Designing a nanobody against bacterial DNA topoisomerase I

How does a binder grip a surface that is charged and greasy at once? This site on bacterial DNA topoisomerase I mixes lysines, arginines and acids with hydrophobic side chains, spread over strands and loops. A nanobody has to cover it without leaving charges stranded away from water or a partner.

The target sequence: MIKMGRYGKFMACSNFPDCRNTKAIVKSIGVTCPKCKEGEVVERKSKKNRIFYGCSKYPECDFISWDKPIGRDCPKCDHFLVENKKGKTTQVVCSNCDYKEEAQK

The starting nanobody: QVQLVESGGGLVQAGGSLRLSCAASGSSVSNFDMGWYRQAPGKQRDFLAVIEDGGGIYYADSVKGRFTISRDNAKNTAYLQMNSLKVEDTAVYYCAARDYDDPPRTYWGQGTQVTVSS

Co-folded model of the target and the binder:
Amino acid sequence: MIKMGRYGKFMACSNFPDCRNTKAIVKSIGVTCPKCKEGEVVERKSKKNRIFYGCSKYPECDFISWDKPIGRDCPKCDHFLVENKKGKTTQVVCSNCDYKEEAQK
Amino acid sequence: QVQLVESGGGLVQAGGSLRLSCAASGSSVSNFDMGWYRQAPGKQRDFLAVIEDGGGIYYADSVKGRFTISRDNAKNTAYLQMNSLKVEDTAVYYCAARDYDDPPRTYWGQGTQVTVSS
């Protein structure tokens, strides 16, 4: 069974509380969570149907990002790097400072 | 701007009970995941309980059965009822509101001290 929720599409879990973690059926982007370094970054939708990124270990880890993390840290300030799309190109930028590079695609 | 103010902390004997309150202003608590966390000195912040904006409730294993999260939309307040308190429950307790609006963010209260004596 597929249900729509704040985490996008997922299958309903019948074994609560063993399934209180929604990561099993949410869309992982294959990136380790930059905050806790244990969970995975998952794609989620806001109430306005806009995509954002959270940690699969929420609520234990409260990581949240508007932009898509790429799995590397910024060499200037040690914050995480994200994708920034500008028209037809994708840049990799720091989530905190002005560091940027071209995305590897 | 959302602001959260915790209250209800204090000194309590082991085995006792306390009820924490988290009064919100600037938006309705029904718009958020409302959560409770705690941090003992020298330790990382621990998740305790969350009540989602859709009504789902989840507890950390360490407090399941002893703590109950709730909210009262008319008073715009979230609560944490803490029963059977233990010395190891001593910490600063924080309320959190997770807003999934644009941009998504978490609001935090200032914290309230809970001290459990034996």

Every structure and binding effect here is computed rather than measured. Residues are numbered sequentially along each chain, not by an antibody scheme. Each design is compared with the parent sequence, the best so far, and all mutations are in the nanobody's binding loops, CDR1 to CDR3.

What does V50M do in CDR2, where valine rests against the target's P59? Predicted binding is about the same, so the parent stays. The variant cannot be placed reliably, leaving the longer side chain's contacts unknown.

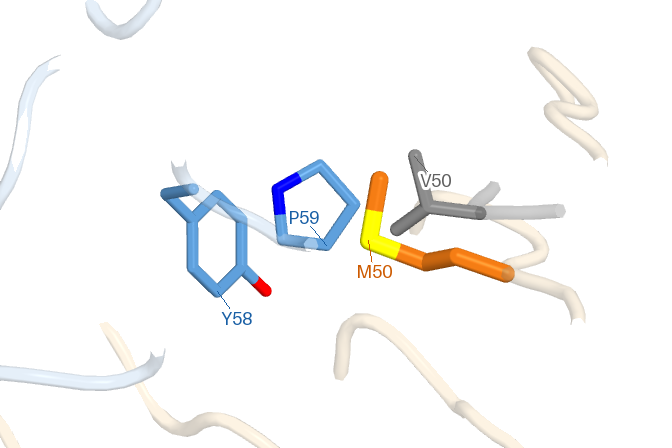
V50M, with the old side chain in gray, the new one in orange and target residues Y58 and P59 in blue. Only one of the repeated predictions is pictured each time, with dashes for its possible hydrogen bonds; a bond that most other predictions lack is treated as absent in the text.

What about E52R with G56S, both in CDR2? E52 forms a salt bridge with the target's R6, while G56 has no lasting contact. The pair is predicted to bind more tightly and becomes the parent sequence. R52 only grazes the target's Y58, and S56 finds no steady partner. The nanobody shifts, its Y100 leaving target R44 and its D102 losing a salt bridge to target R50. These contacts do not explain the gain.

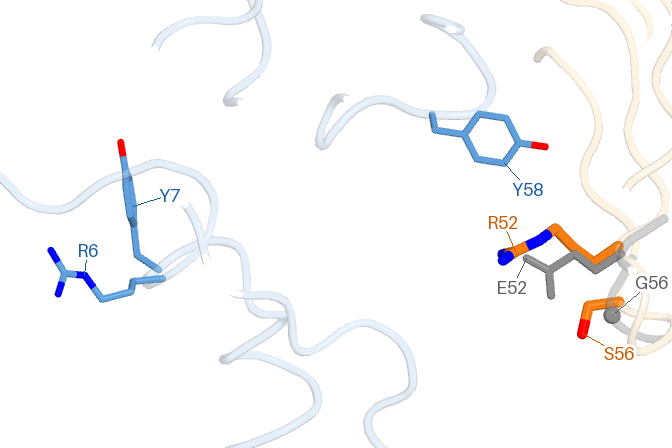
E52R and G56S, with target residues R6, Y7 and Y58.

How do R98L and D101N fare in CDR3? R98 lies against the target's Y58 and I64 and hydrogen-bonds to its D62 backbone, while D101 pairs with target K48. The design underperforms badly in silico and is dropped. No dependable pose emerges, but leucine cannot make arginine's side-chain hydrogen bonds and asparagine cannot form a salt bridge, so either loss could matter.

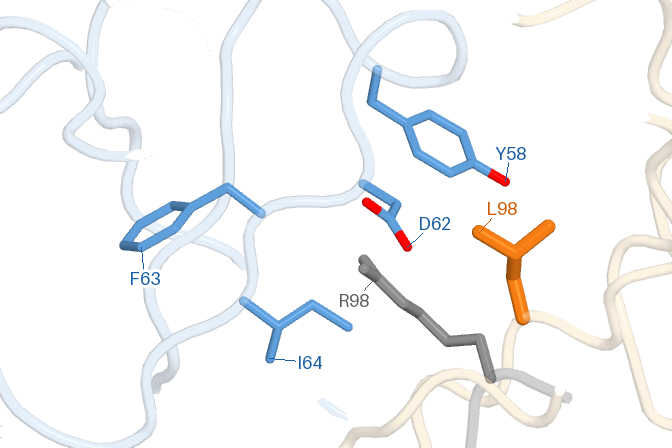
R98L, with target residues Y58, D62, F63 and I64.

What happens with Y100I and R105Y, also in CDR3? Y100 sits against the target's K47 and F52 and shares a backbone hydrogen bond with that lysine, while R105 just brushes target I64. This design is predicted to bind more weakly and is set aside. Its placement is uncertain. Losing the ring at 100 is a possible cause, though the two effects cannot be separated.

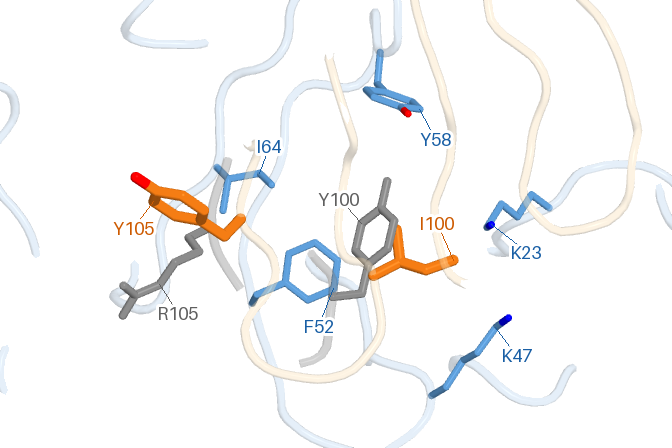
Y100I and R105Y, with target residues K23, K47, F52, Y58 and I64.

What about Y100F alone, which takes only the hydroxyl off the ring lying against target K47 and F52? It underperforms in silico, so tyrosine stays. The hydroxyl may help orient the loop, but it has no evident partner on the target, and the variant offers no reliable structure to check.

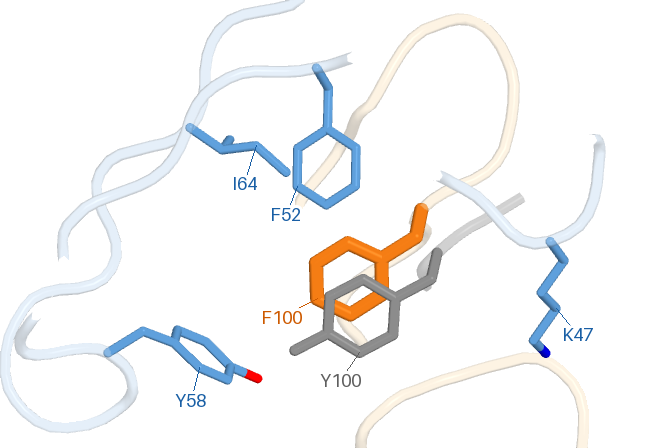
Y100F, with target residues K47, F52, Y58 and I64.

How does CDR2 respond to V50T with D53K? V50 contacts the target's P59, and D53 lightly touches the target's K47. Predicted binding is weaker, and neither mutation is kept. The pose is unresolved. Threonine may be too polar beside the proline, or the new lysine may repel K47.

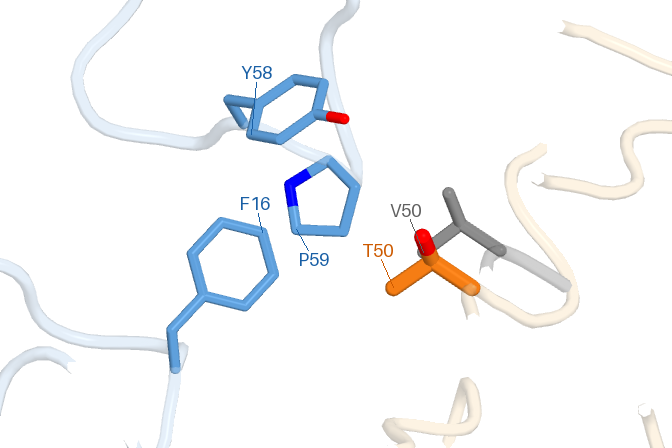
V50T, with target residues F16, Y58 and P59.

What does D102L do in CDR3, where aspartate hydrogen-bonds to the target's S46 and leans on its K48 and W66? The design is predicted to bind more weakly, leaving the parent in place. Its contacts cannot be assigned with confidence. Leucine presumably gives up the hydrogen bond without fitting well enough to repay the loss.

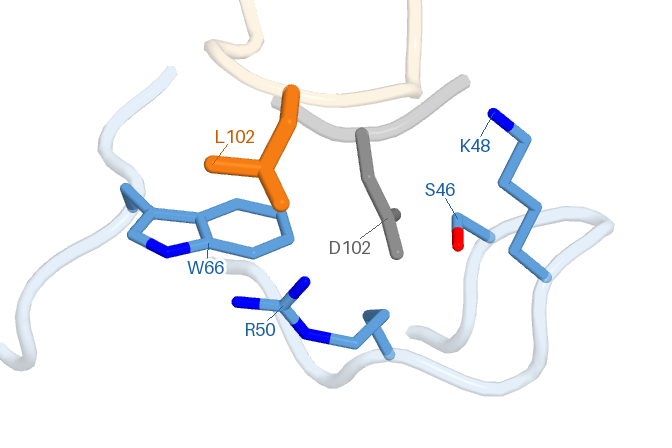
D102L, with target residues S46, K48, R50 and W66.

And Y100R, which puts a flexible, charged side chain where tyrosine meets target K47 and F52? It underperforms in silico and is discarded. There is no trustworthy pose, though a positive charge beside K47 could be unwelcome. Since phenylalanine also falls short, the position seems to favor the whole tyrosine, ring and hydroxyl together.

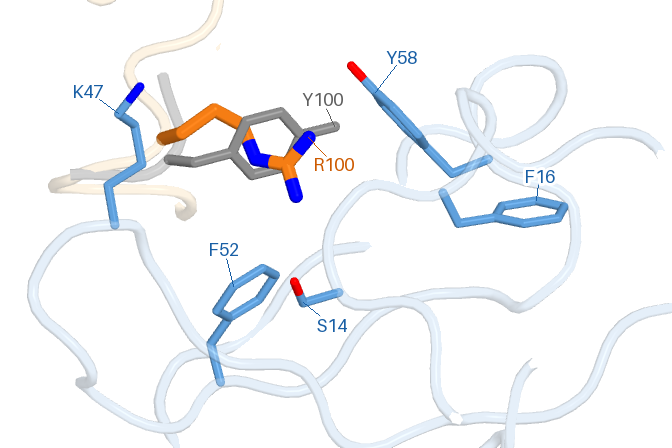
Y100R, with target residues S14, F16, K47, F52 and Y58.

What does R98L do by itself, replacing the arginine that touches the target's Y58, I64 and D62 backbone? Binding is predicted to be far weaker, and R98 remains. Although the variant cannot be positioned reliably, it shows that this mutation suffices for a large loss without D101N. Arginine probably suits the spot because it offers both a long chain for packing and a tip that donates hydrogen bonds.

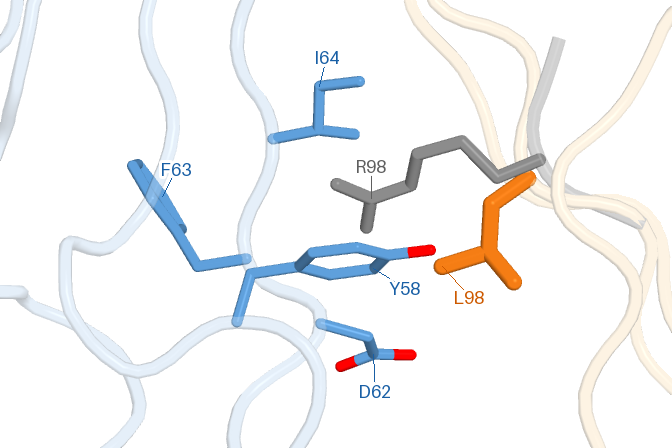
R98L laid onto the parent's pose, with target residues Y58, D62, F63 and I64.

How about V50L, a larger branched side chain where valine meets target P59? The design performs about equally in silico, so valine is retained. Leucine reaches the target's Y58 as well as P59, a reminder that extra contact need not bring extra predicted affinity.

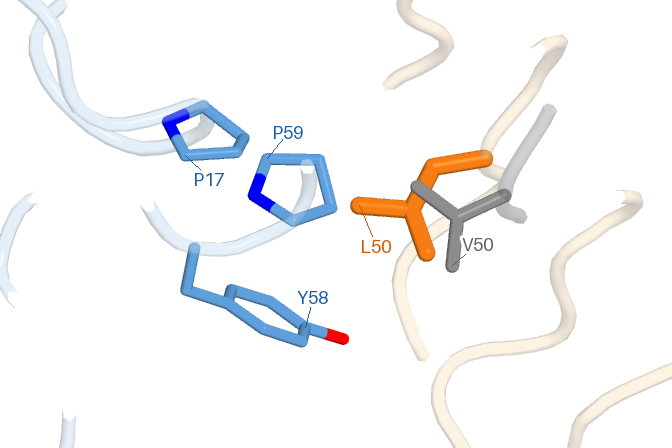
V50L, with target residues P17, Y58 and P59.

What if D102W replaces the aspartate that bonds to target S46 and rests on target K48 and W66? This design outperforms the parent in silico and takes its place. Tryptophan lies against the target's S46, K48 and R50, and the nanobody's P104 gains a backbone hydrogen bond to target W66. A broad aromatic ring can pack along lysine and arginine side chains and attract their charges, which may be why it succeeds where leucine does not.

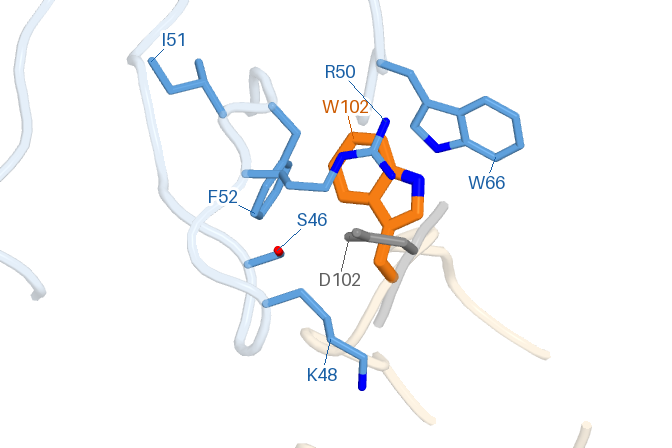
D102W, with target residues S46, K48, R50, I51, F52 and W66.

What does R52E do, restoring the original glutamate where arginine now sits near the like-charged target R44? The result is predicted to bind much more weakly and is not carried forward. Glutamate makes no steady contact. Simple charge matching would suggest the opposite outcome, and the contacts leave this one unexplained.

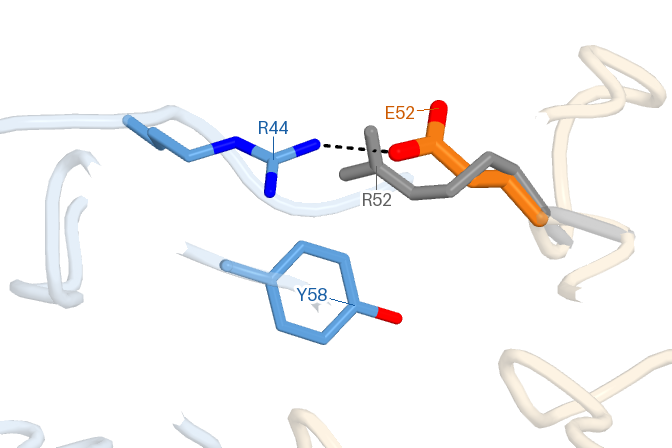
R52E, with the parent laid onto the new pose and target residues R44 and Y58.

What about N31K in CDR1, where asparagine has a backbone hydrogen bond to target K47? It is predicted to bind more tightly, and K31 joins the parent sequence. Lysine keeps the same bond and adds no other contact, so the source of the gain is unclear.

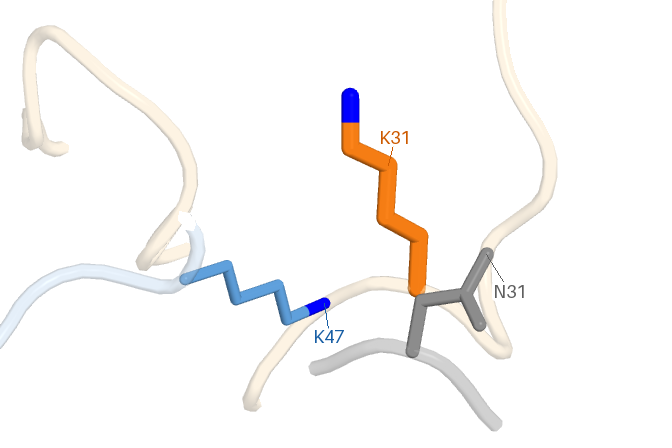
N31K, with target residue K47.

How do D53T and Y100T fare together? D53 skims the target's K47, while Y100 bonds to that residue's backbone and presses against both it and target F52. The pair underperforms heavily in silico and is dropped. No clear pose results. Threonine is probably too small to stand in for tyrosine, though D53T may share the blame.

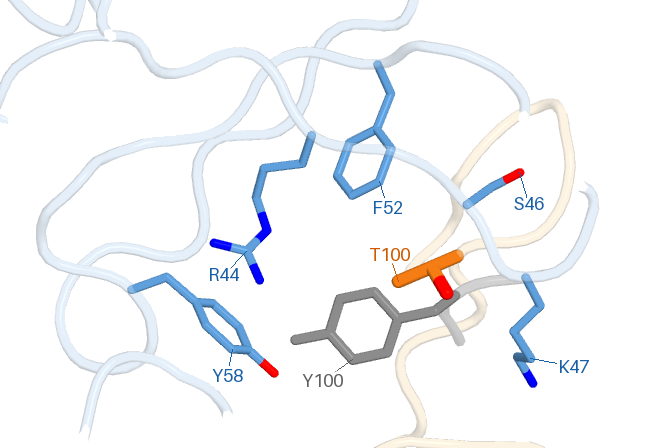
Y100T, with target residues R44, S46, K47, F52 and Y58.

What comes of combining R52Y in CDR2 with T106N in CDR3? R52 is near the target's positive R44, and T106 only brushes target D62 and I64. The combination outperforms in silico and becomes the parent. Y52 settles against target P17, while N106 contacts target D62 and hydrogen-bonds to its side chain and backbone. The nanobody's R98 also gains a bond to the backbone of target F63. Reduced repulsion, new packing and new hydrogen bonds could all contribute, so neither mutation gets sole credit.

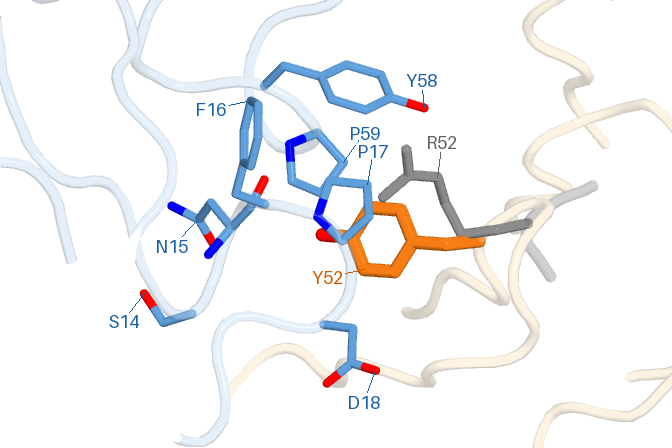
R52Y, with target residues S14 to D18, Y58 and P59.

What does Y52H change, given that tyrosine rests on target P17? Predicted binding hardly moves, and tyrosine stays. Histidine only grazes the target's D18 and Y58, and the nanobody's R98 is no longer close to target R44. Either the P17 contact matters little or eased repulsion offsets its loss.

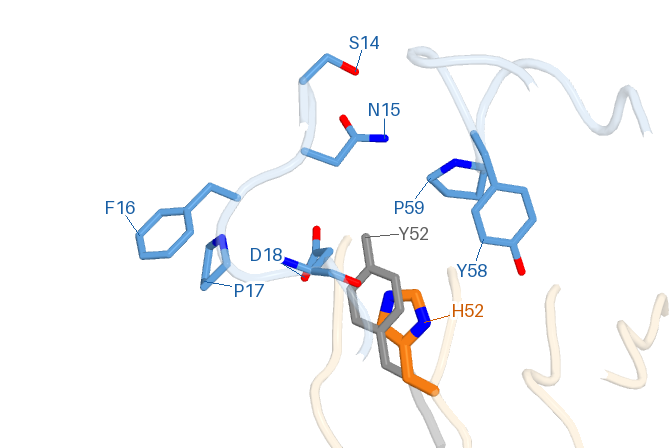
Y52H, with target residues S14 to D18, Y58 and P59.

What about K31W with R105M? K31 makes a backbone hydrogen bond to target K47, and R105 now lies against target W66. The design is predicted to bind far more weakly and is set aside. Its placement is unreliable. Tryptophan might crowd CDR1, or methionine might lose an attraction between arginine's charge and the W66 ring.

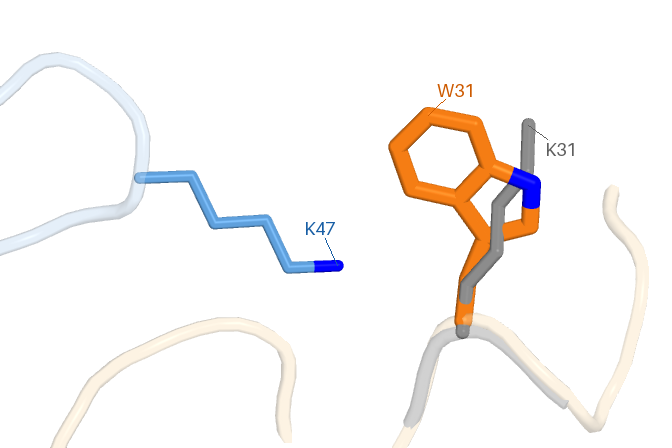
K31W laid onto the parent's pose, with target residue K47.

How do S56T and D101P fare? S56 has no steady partner, while D101 forms a salt bridge with target K48. In silico the pair underperforms by a wide margin, so the parent stands. Neither new residue holds a contact, although the nanobody's D53 gains a salt bridge to target K47. Losing the K48 pairing and constraining CDR3 with proline are plausible causes, but S56T cannot be ruled out.

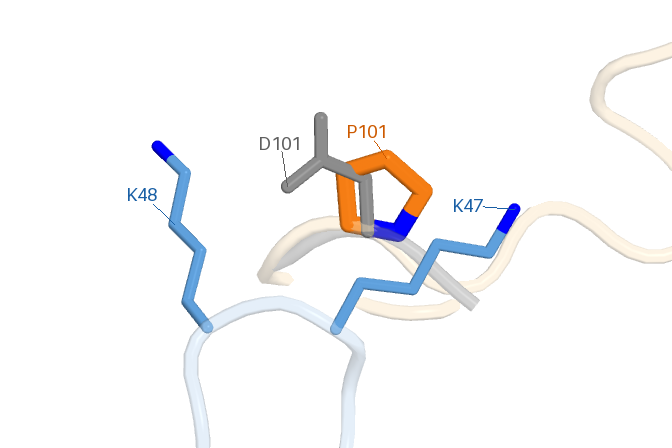
D101P, with target residues K47 and K48.

What happens with W102D and R105S? W102 now contacts the target's S46, K48, R50 and W66, and R105 also leans on W66. Much weaker binding is predicted, and both mutations are discarded. Aspartate scarcely reaches target K48 and R50, serine only skims target I64, and the nanobody's P104 loses its bond to W66. The smaller side chains probably strip away packing that an opposite charge cannot replace.

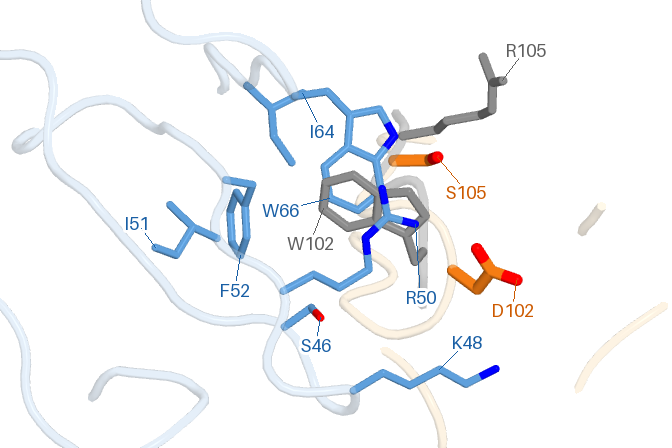
W102D and R105S, with target residues including S46, K48, R50, I64 and W66.

The best design overall carries N31K, E52Y, G56S, D102W and T106N. It is predicted to bind far more tightly than the starting nanobody, with a confidently modelled interface.

Its sequence: QVQLVESGGGLVQAGGSLRLSCAASGSSVSKFDMGWYRQAPGKQRDFLAVIYDGGSIYYADSVKGRFTISRDNAKNTAYLQMNSLKVEDTAVYYCAARDYDWPPRNYWGQGTQVTVSS

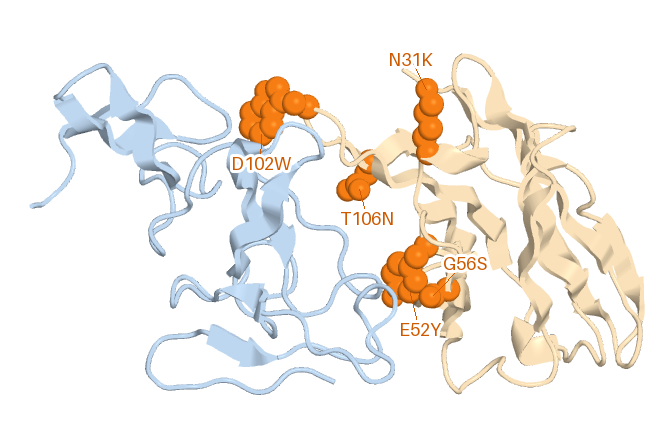
The whole final complex, with the target in pale blue, the nanobody in pale orange and side chains that differ from the start as orange spheres.

The predictions favor a binder whose CDR3 combines broad packing with well-placed polar groups. That means arginine at 98, bonding to the target's D62 and F63 backbone, tyrosine at 100 against target K47 and F52, and tryptophan at 102 across target S46, K48, R50 and W66. The nanobody's P104 covers the target's hydrophobic F52, I64 and W66. An acid at 101 facing target K48, arginine at 105 on target W66 and asparagine at 106 bonding to target D62 also look favorable, though that evidence comes from paired mutations.

Outside CDR3, the predictions prefer lysine to asparagine at 31, accept valine, leucine or methionine at 50, and allow tyrosine or histidine at 52. The nanobody's Y37, F47 and Y58, never varied, meet the target loop around P59 and E60. The changes to avoid are glutamate at 52, leucine at 98 or 102, and replacing the tyrosine at 100, even with phenylalanine. Charge matching alone is a poor guide: beside the target's positive K48 and R50, the predictions favor a large aromatic ring at 102 over an acid.